# Nanobody mutations at the surface of a DUF2188 protein

The target is a bacterial DUF2188 domain-containing protein.

Target sequence: MVSDAVELFVLRNGDRWTVMSDGIVRGRFDYKIDAEEAAIRMAKGARAKGRPSGVMSPDGGSQMRQVWPN

Starting nanobody, numbered sequentially along the chain: DVQLVESGGGLVQAGGSLRLSCAASGFTVSSAIMYWGRQAPGKGREWVSGIFGSDGITAYASSVKGRFTISRDNAKNTLYLQMNNLKPEDTALYYCVKFGFKDTGYYTSEDDIAYWGQGTQVTVSS

Predicted complex (target, then binder):
């Protein structure tokens, strides 16, 4: 059985942070680190269900960085 | 209404190049969160490259980093994917996706709807 990959994106939204995948919001957080931790939890959950997954997050540059898996 | 129309696919030999276009209507590309995905025969869908809001921050899957470049032309309201050094493993239906969330404001449940194009086929021969 072939499953779609899921990528979690950590995105700044005003003064808060969101986690998005598949084009929809999965969570909202006051701090980037909390968004990253939640996104990693979601990505690990997806892998447990057989979906390839990872987490992308900005680090101040012009490109996002893969923060999990590292 | 949101529409996404991909073009620029085709048959190309390994090592070759293609540029995909995603012509957008119903929203402004310059502030949107968009990405290219692909689906190879017999495989699940995967993301390829994204561009995230008015700041233009980009992301690339490890399998394409250094070979593909995402960009947009705000005057033409079009998203691009420049694909260089193509490999047979890049063979797939390529599609663009608009996230329901916009960079410029607080989102609502209505903004959570993703929009997908129909895709353009890329076939890389060895």

All structures and binding effects here are computed, and only experiments could confirm them.

## CDR2 and its neighbors in CDR3

What happens to binding if we go with F52V + G105L in the starting nanobody, our first baseline?

Prediction: It gets much weaker. In the baseline, the binder's CDR2 residue F52 rests against target F9, L11 and M64, while G105 in CDR3 only grazes target N13. The mutant has no reliable docked structure. Valine may be too small to cover that hydrophobic patch, though replacing a flexible glycine could also contribute.

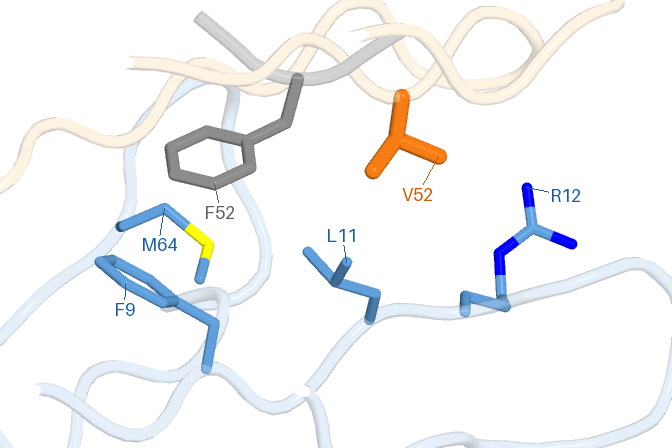
F52V near target F9, L11, R12 and M64, with the old side chain gray, the new one orange and target residues blue. In every panel, a dashed line is a polar contact in that particular model; only those that persist from model to model count as bonds in the text.

What's the binding verdict on F52Y + Y106P?

Prediction: Very unfavorable, with much weaker binding. The binder's Y106 barely reaches target R16, so it has little contact to lose, and the mutant's placement is too uncertain to read. Tyrosine might push a hydroxyl into the nonpolar patch around F52, or proline might distort CDR3.

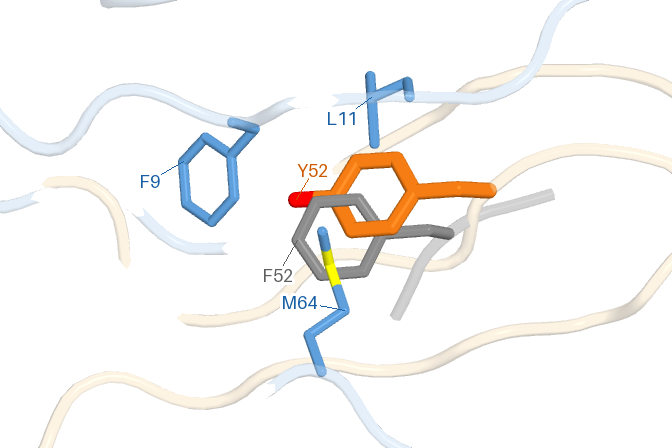
F52Y beside target F9, L11 and M64.

Does T58K + A114Y weaken or strengthen binding to the target?

Prediction: It weakens it greatly. The binder's T58 forms backbone hydrogen bonds with target S62 and M64, and its A114 lies against target G23. No dependable complex emerges for the mutant. Lysine can in principle keep backbone bonds, whereas tyrosine may not fit where alanine does, but neither mutation is tested alone.

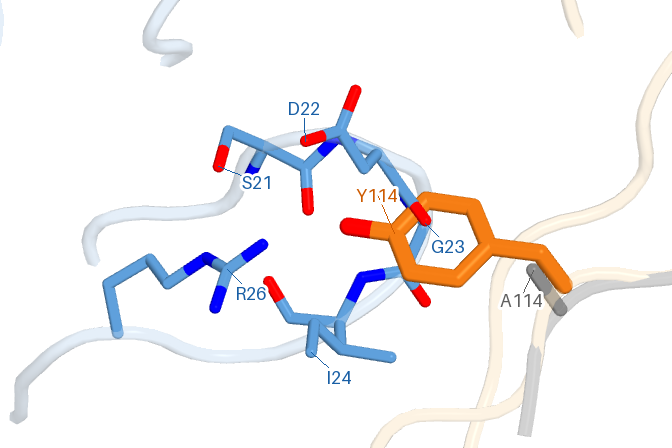
A114Y overlaid on the baseline pose, near target S21, D22, G23, I24 and R26.

Does F52L + I57L hurt the nanobody's binding?

Prediction: Yes, badly. Both mutations are in CDR2, where F52 covers the hydrophobic patch and I57 leans on target Q63. The mutant cannot be placed with confidence. Both side chains stay nonpolar, which suggests that shape matters here as well as hydrophobicity.

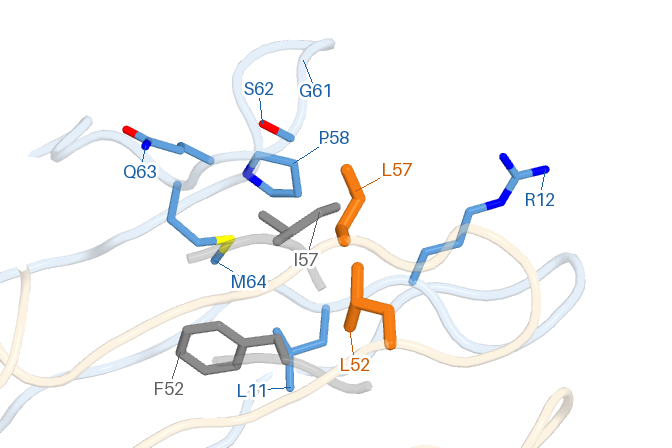
F52L + I57L among target L11, R12, P58 and G61 through M64.

What happens to binding if we go with V97L + F101W, both in CDR3?

Prediction: It improves. The binder's F101 contacts target N13 and M20; tryptophan keeps both and adds target L11, although the binder's I33 loosens its hold on that residue. L97 just reaches target G23, where valine has no steady contact. The larger ring plausibly covers more of the target's strands, but the credit belongs to the pair. This mutant becomes the baseline.

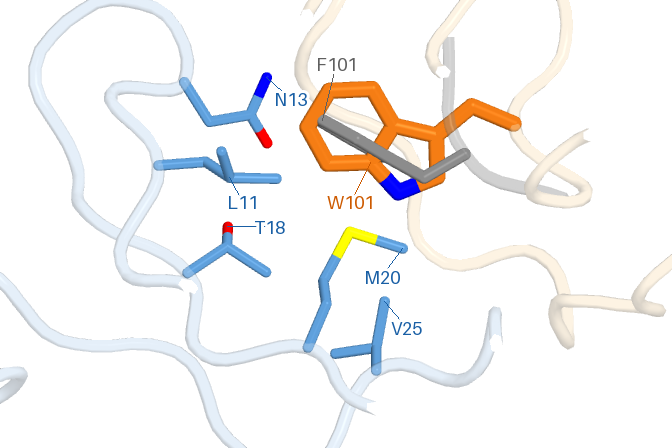
F101W with target L11, N13, T18, M20 and V25.

What's the binding verdict on F52W + Y107L?

Prediction: Strongly unfavorable. The binder's Y107 only brushes target R28 in this baseline, while F52 still sits on target F9, L11 and M64. The mutant yields no trustworthy pose. Tryptophan may be too bulky at position 52, although the leucine's part cannot be separated out.

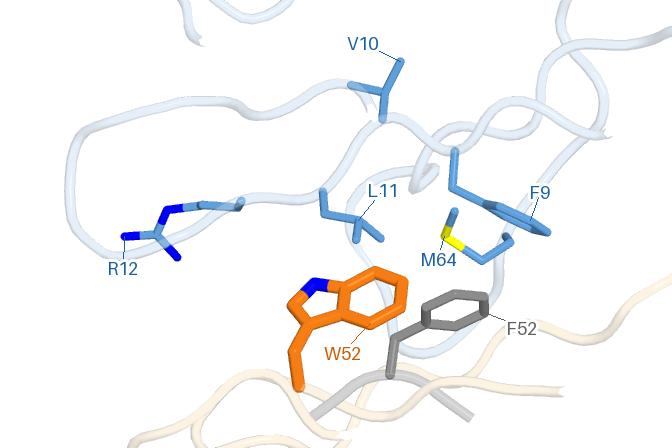
F52W near target F9, V10, L11, R12 and M64.

Does A59S + Y107F weaken or strengthen binding to the target?

Prediction: It weakens it sharply. The binder's A59 nestles against target M64, and Y107 is only lightly engaged with target R28. With no convincing pose for the mutant, the contacts cannot explain so large an effect. One possibility is that serine's hydroxyl suits the methionine less well than a plain methyl group does.

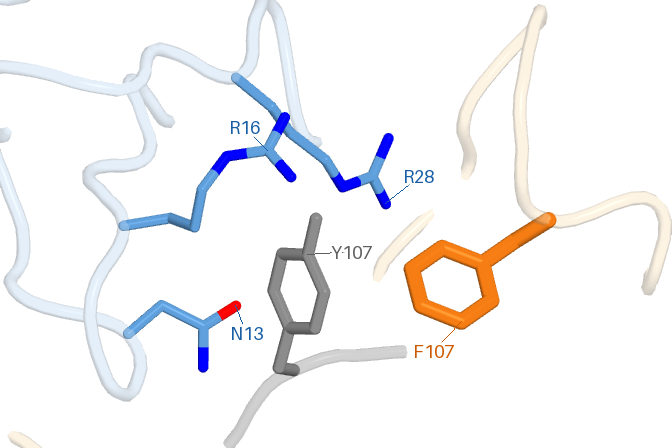
Y107F overlaid on the baseline pose, near target N13, R16 and R28.

Does T58A + T108W hurt the nanobody's binding?

Prediction: Yes, severely. Besides its backbone bonds, the binder's T58 now hydrogen-bonds through its side chain to the backbone of target S62, which alanine cannot do. T108W puts a large ring where threonine just skims target R28. Either could be responsible, as the mutant's docking is unresolved.

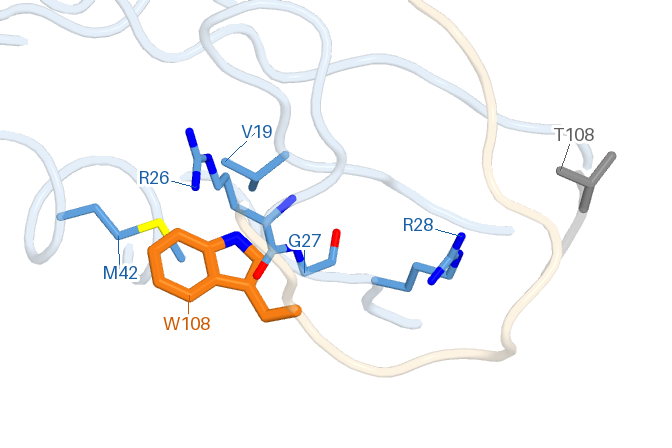
T108W overlaid on the baseline pose, near target V19, R26, G27, R28 and M42.

## Loop contacts across the target's strands

What happens to binding if we go with W101G + Y107V?

Prediction: It gets weaker. The binder's W101 spans target L11, N13 and M20, whereas glycine holds no steady contact. V107 trades a faint touch on target R28 for packing on V25 and a backbone hydrogen bond to N13. Those gains apparently fail to make up for the missing ring.

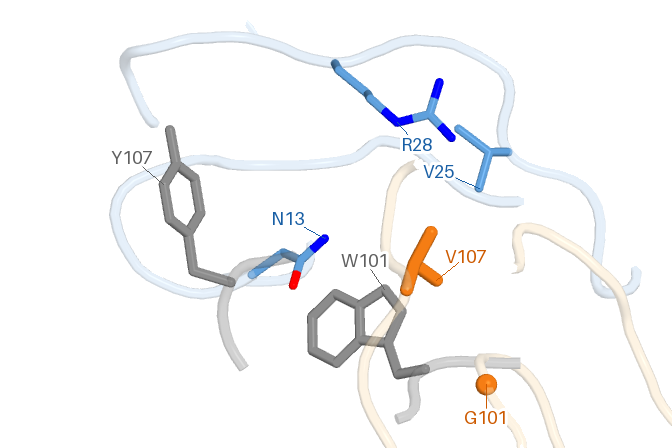
W101G + Y107V near target N13, V25 and R28, with the baseline binder overlaid on the mutant's pose.

What's the binding verdict on T58P + L97F?

Prediction: Unfavorable by a wide margin. Proline lacks both a backbone NH and a hydroxyl, so it probably disrupts the bonds from the binder's position 58 to target S62 and M64. Phenylalanine also adds bulk where L97 grazes target G23. The mutant has no reliable pose to confirm either explanation.

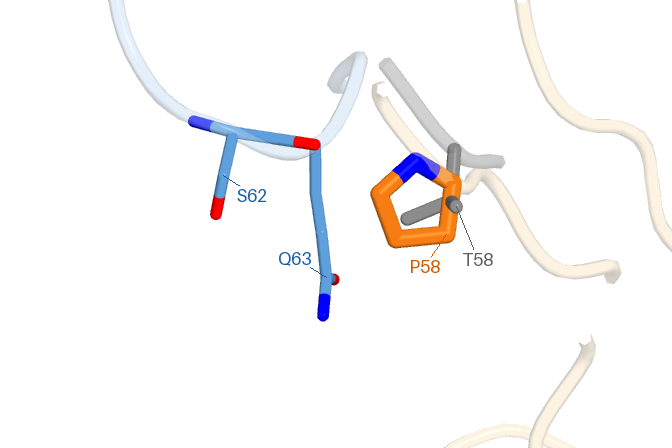
T58P overlaid on the baseline pose, beside target S62 and Q63.

Does I57T + Y106M weaken or strengthen binding to the target?

Prediction: It weakens it a great deal, and the mutant's position on the target is uncertain. The binder's I57 packs against target Q63, and threonine offers less nonpolar surface for that job. Y106 has no steady target contact, so any effect of replacing it may act through the shape of CDR3.

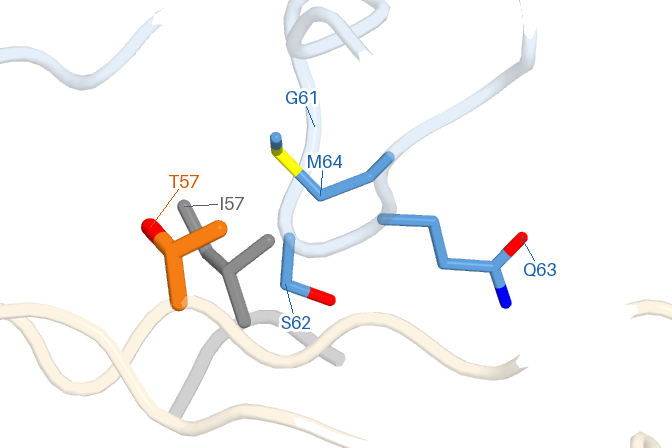
I57T beside target G61, S62, Q63 and M64.

Does W101F + A114Y hurt the nanobody's binding?

Prediction: Yes, heavily, and no credible complex results. W101F shrinks the ring lying on target L11, N13 and M20, but the starting design docks with phenylalanine there. Suspicion therefore falls more on A114Y, which again places a large side chain against target G23.

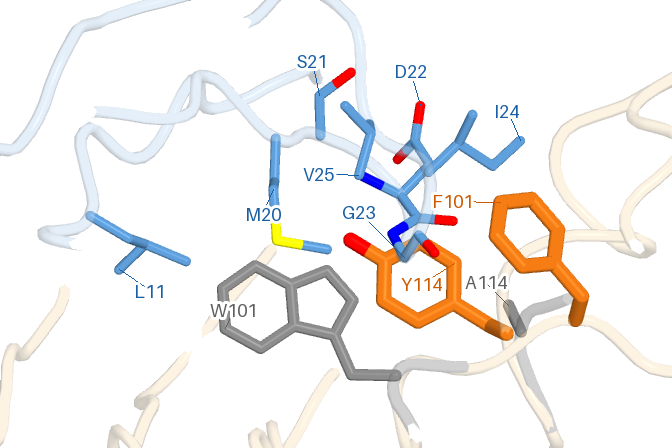
W101F + A114Y overlaid on the baseline pose, near target L11 and M20 through V25.

What happens to binding if we go with F52I + Y106T?

Prediction: It gets far weaker, with no well-defined pose. The binder's Y106 has no lasting contact to lose, while isoleucine removes the flat ring from target F9, L11 and M64. Smaller, larger and more polar replacements for F52 all fare poorly, suggesting a close fit, though each comes with a second mutation.

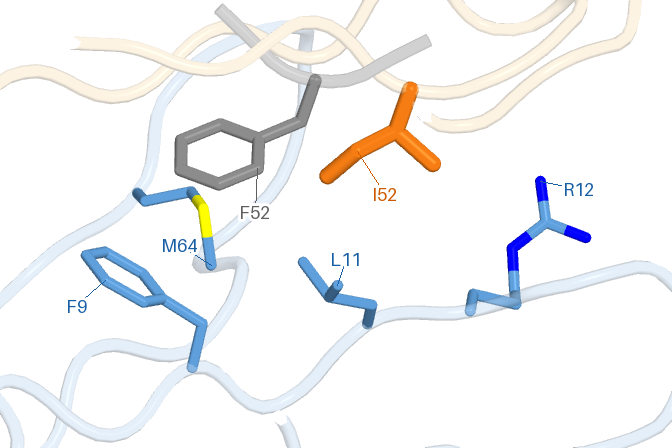
F52I near target F9, L11, R12 and M64.

## CDR1 and the CDR3 face around target G23 and R28

What's the binding verdict on I33Y + I113L?

Prediction: Favorable, with stronger binding. In CDR1, the binder's I33 only skims target L11 and M20, whereas tyrosine packs properly on L11. L113 lightly touches target G23, where isoleucine has no steady contact. The binder's Y35 also settles on target F9, and its L97 on target D22, so the pair seems to tighten the fit more widely. This mutant becomes the baseline.

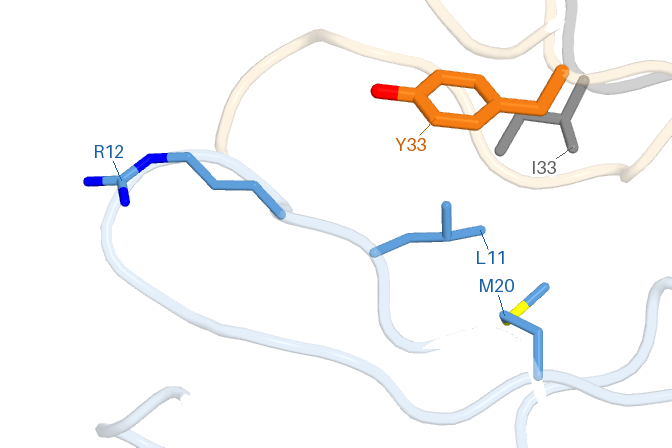
I33Y with target L11, R12 and M20.

Does K102Q + L113I weaken or strengthen binding to the target?

Prediction: Neither; it's about steady. The binder's position 102 loses a faint contact with target N13, and I113 brushes target I24 as well as G23. Elsewhere, the binder's I57 gains target M64 while W101 loses target L11. Tolerating the return to isoleucine hints that Y33 supplies most of the previous gain. The baseline keeps K102 and L113.

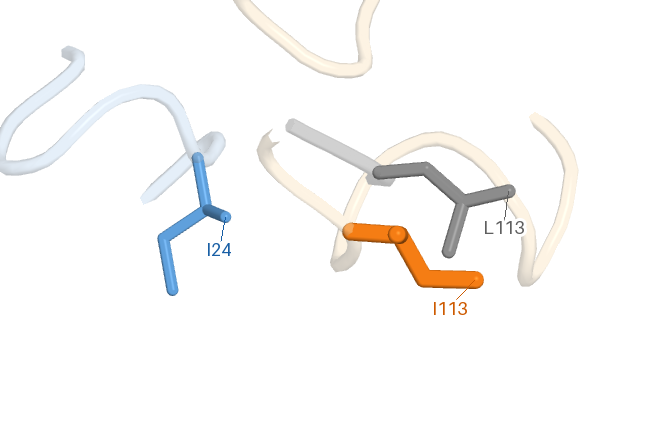
L113I beside target I24.

Does Y107D + L113Y hurt the nanobody's binding?

Prediction: No, binding is essentially unchanged. The binder's Y107 packs on target R28 in this baseline and L113 grazes target G23, but neither replacement makes a steady contact. Both old contacts appear dispensable, and aspartate may be too short to pair with the arginine. The baseline stays.

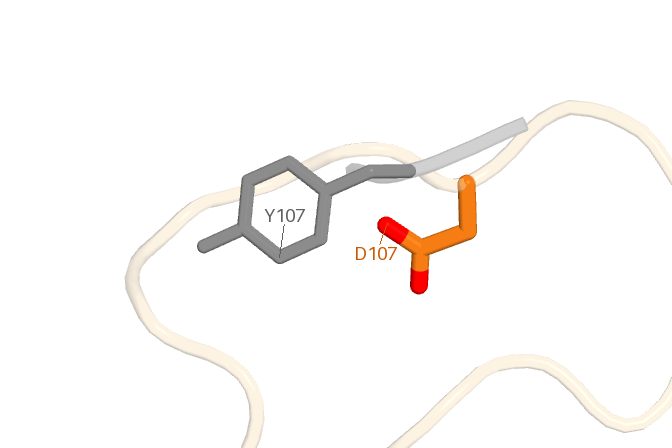
Y107D, with the baseline binder overlaid on the mutant's pose and no target residue close enough to be drawn.

What happens to binding if we go with F99L + L113R?

Prediction: It gets much weaker. The binder's F99 contacts target L11, M20 and G23, and leucine keeps only G23. R113 forms a salt bridge with target D22, but the pose shifts, and the binder's Y35, L97 and Y107 lose target F9, D22 and R28, respectively. The new charge pair apparently cannot offset that rearrangement, whichever mutation causes it.

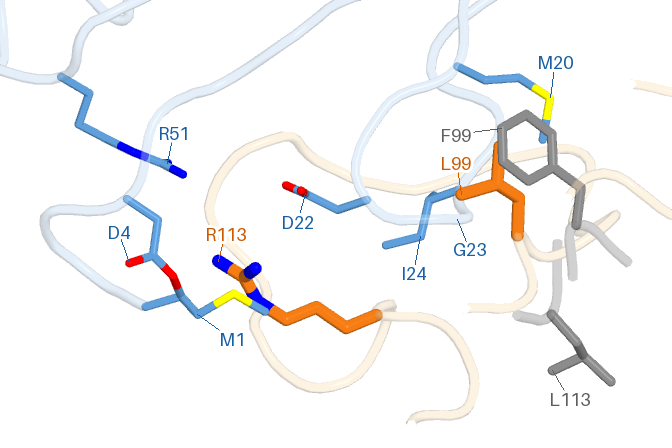
F99L + L113R near target M1, D4, M20, D22, G23, I24 and R51.

What's the binding verdict on F99S + Y107E?

Prediction: Favorable; binding strengthens. The binder's S99 gives up target L11 but keeps M20 and G23, and it hydrogen-bonds to the G23 backbone, which neither a phenylalanine nor a leucine side chain can do. E107 keeps the packing on target R28 and adds a salt bridge, perhaps because it reaches farther than aspartate. The binder's Y33 also gains target M20, and its I57 gains target P58 and M64. Both mutations join the baseline.

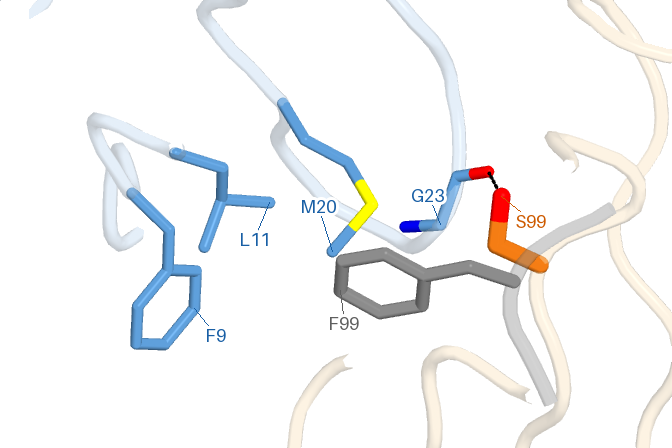
F99S with target F9, L11, M20 and G23.

Does Y35F + T58G weaken or strengthen binding to the target?

Prediction: It weakens it substantially. The binder's Y35 now just touches target D22 and G23, while phenylalanine packs on target F9 and M20. G58 keeps the backbone bonds to target S62 and M64 but loses the side-chain bond to S62. That loss and glycine's flexibility may outweigh the new packing, though the missing Y35 hydroxyl could matter too. The baseline is unchanged.

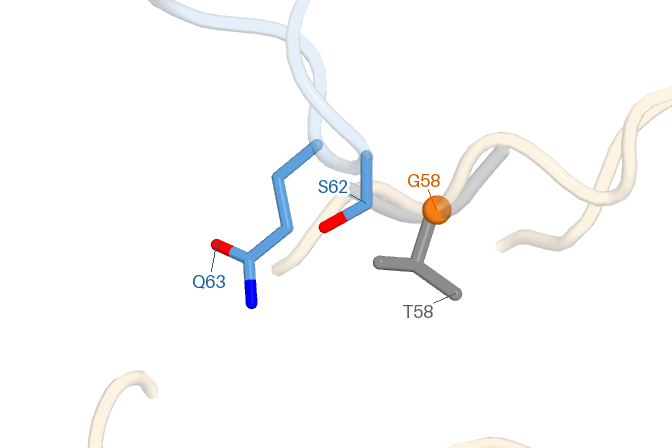
T58G beside target S62 and Q63.

## What the target wants from a binder

The best design carries I33Y + V97L + F99S + F101W + Y107E + I113L. It has a confidently modelled interface and is predicted to bind far better than the start.

Final sequence: DVQLVESGGGLVQAGGSLRLSCAASGFTVSSAYMYWGRQAPGKGREWVSGIFGSDGITAYASSVKGRFTISRDNAKNTLYLQMNNLKPEDTALYYCLKSGWKDTGYETSEDDLAYWGQGTQVTVSS

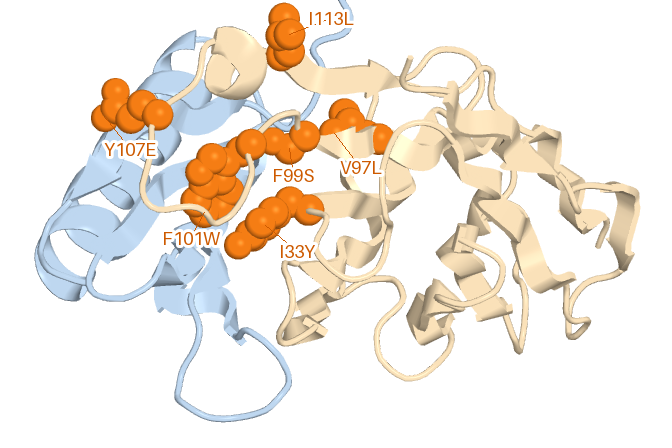
The final complex, with the target pale blue, the binder pale orange and the side chains that differ from the start shown as orange spheres.

The predictions favor aromatic cover for the target's strands: the binder's F52 on target F9, L11 and M64, its Y33 on L11 and M20, and its W101 on L11, N13, T18 and V25. In CDR2 they favor keeping the binder's T58 hydrogen-bonded to target S62 and M64, flanked by nonpolar I57 and A59. The framework contributes too, although it is never varied: the binder's R45 pairs with target D4, its W47 meets E7, F9 and M56, and its Y60 rests on Q63.

Around target D22 and G23, the preferred binder residues are leucine at 97, a small hydrogen-bond donor at 99 and alanine at 114. Target R28 suits acidic partners that can reach it, here the binder's E107 and D111, the latter also bonding to target V25 through the backbone.

The predictions argue against replacing the binder's F52 or T58, stripping the ring from 101, adding bulk at 114, or accepting a salt bridge at the cost of the surrounding fit. Because every mutant carries two mutations, these preferences for single positions remain inferences.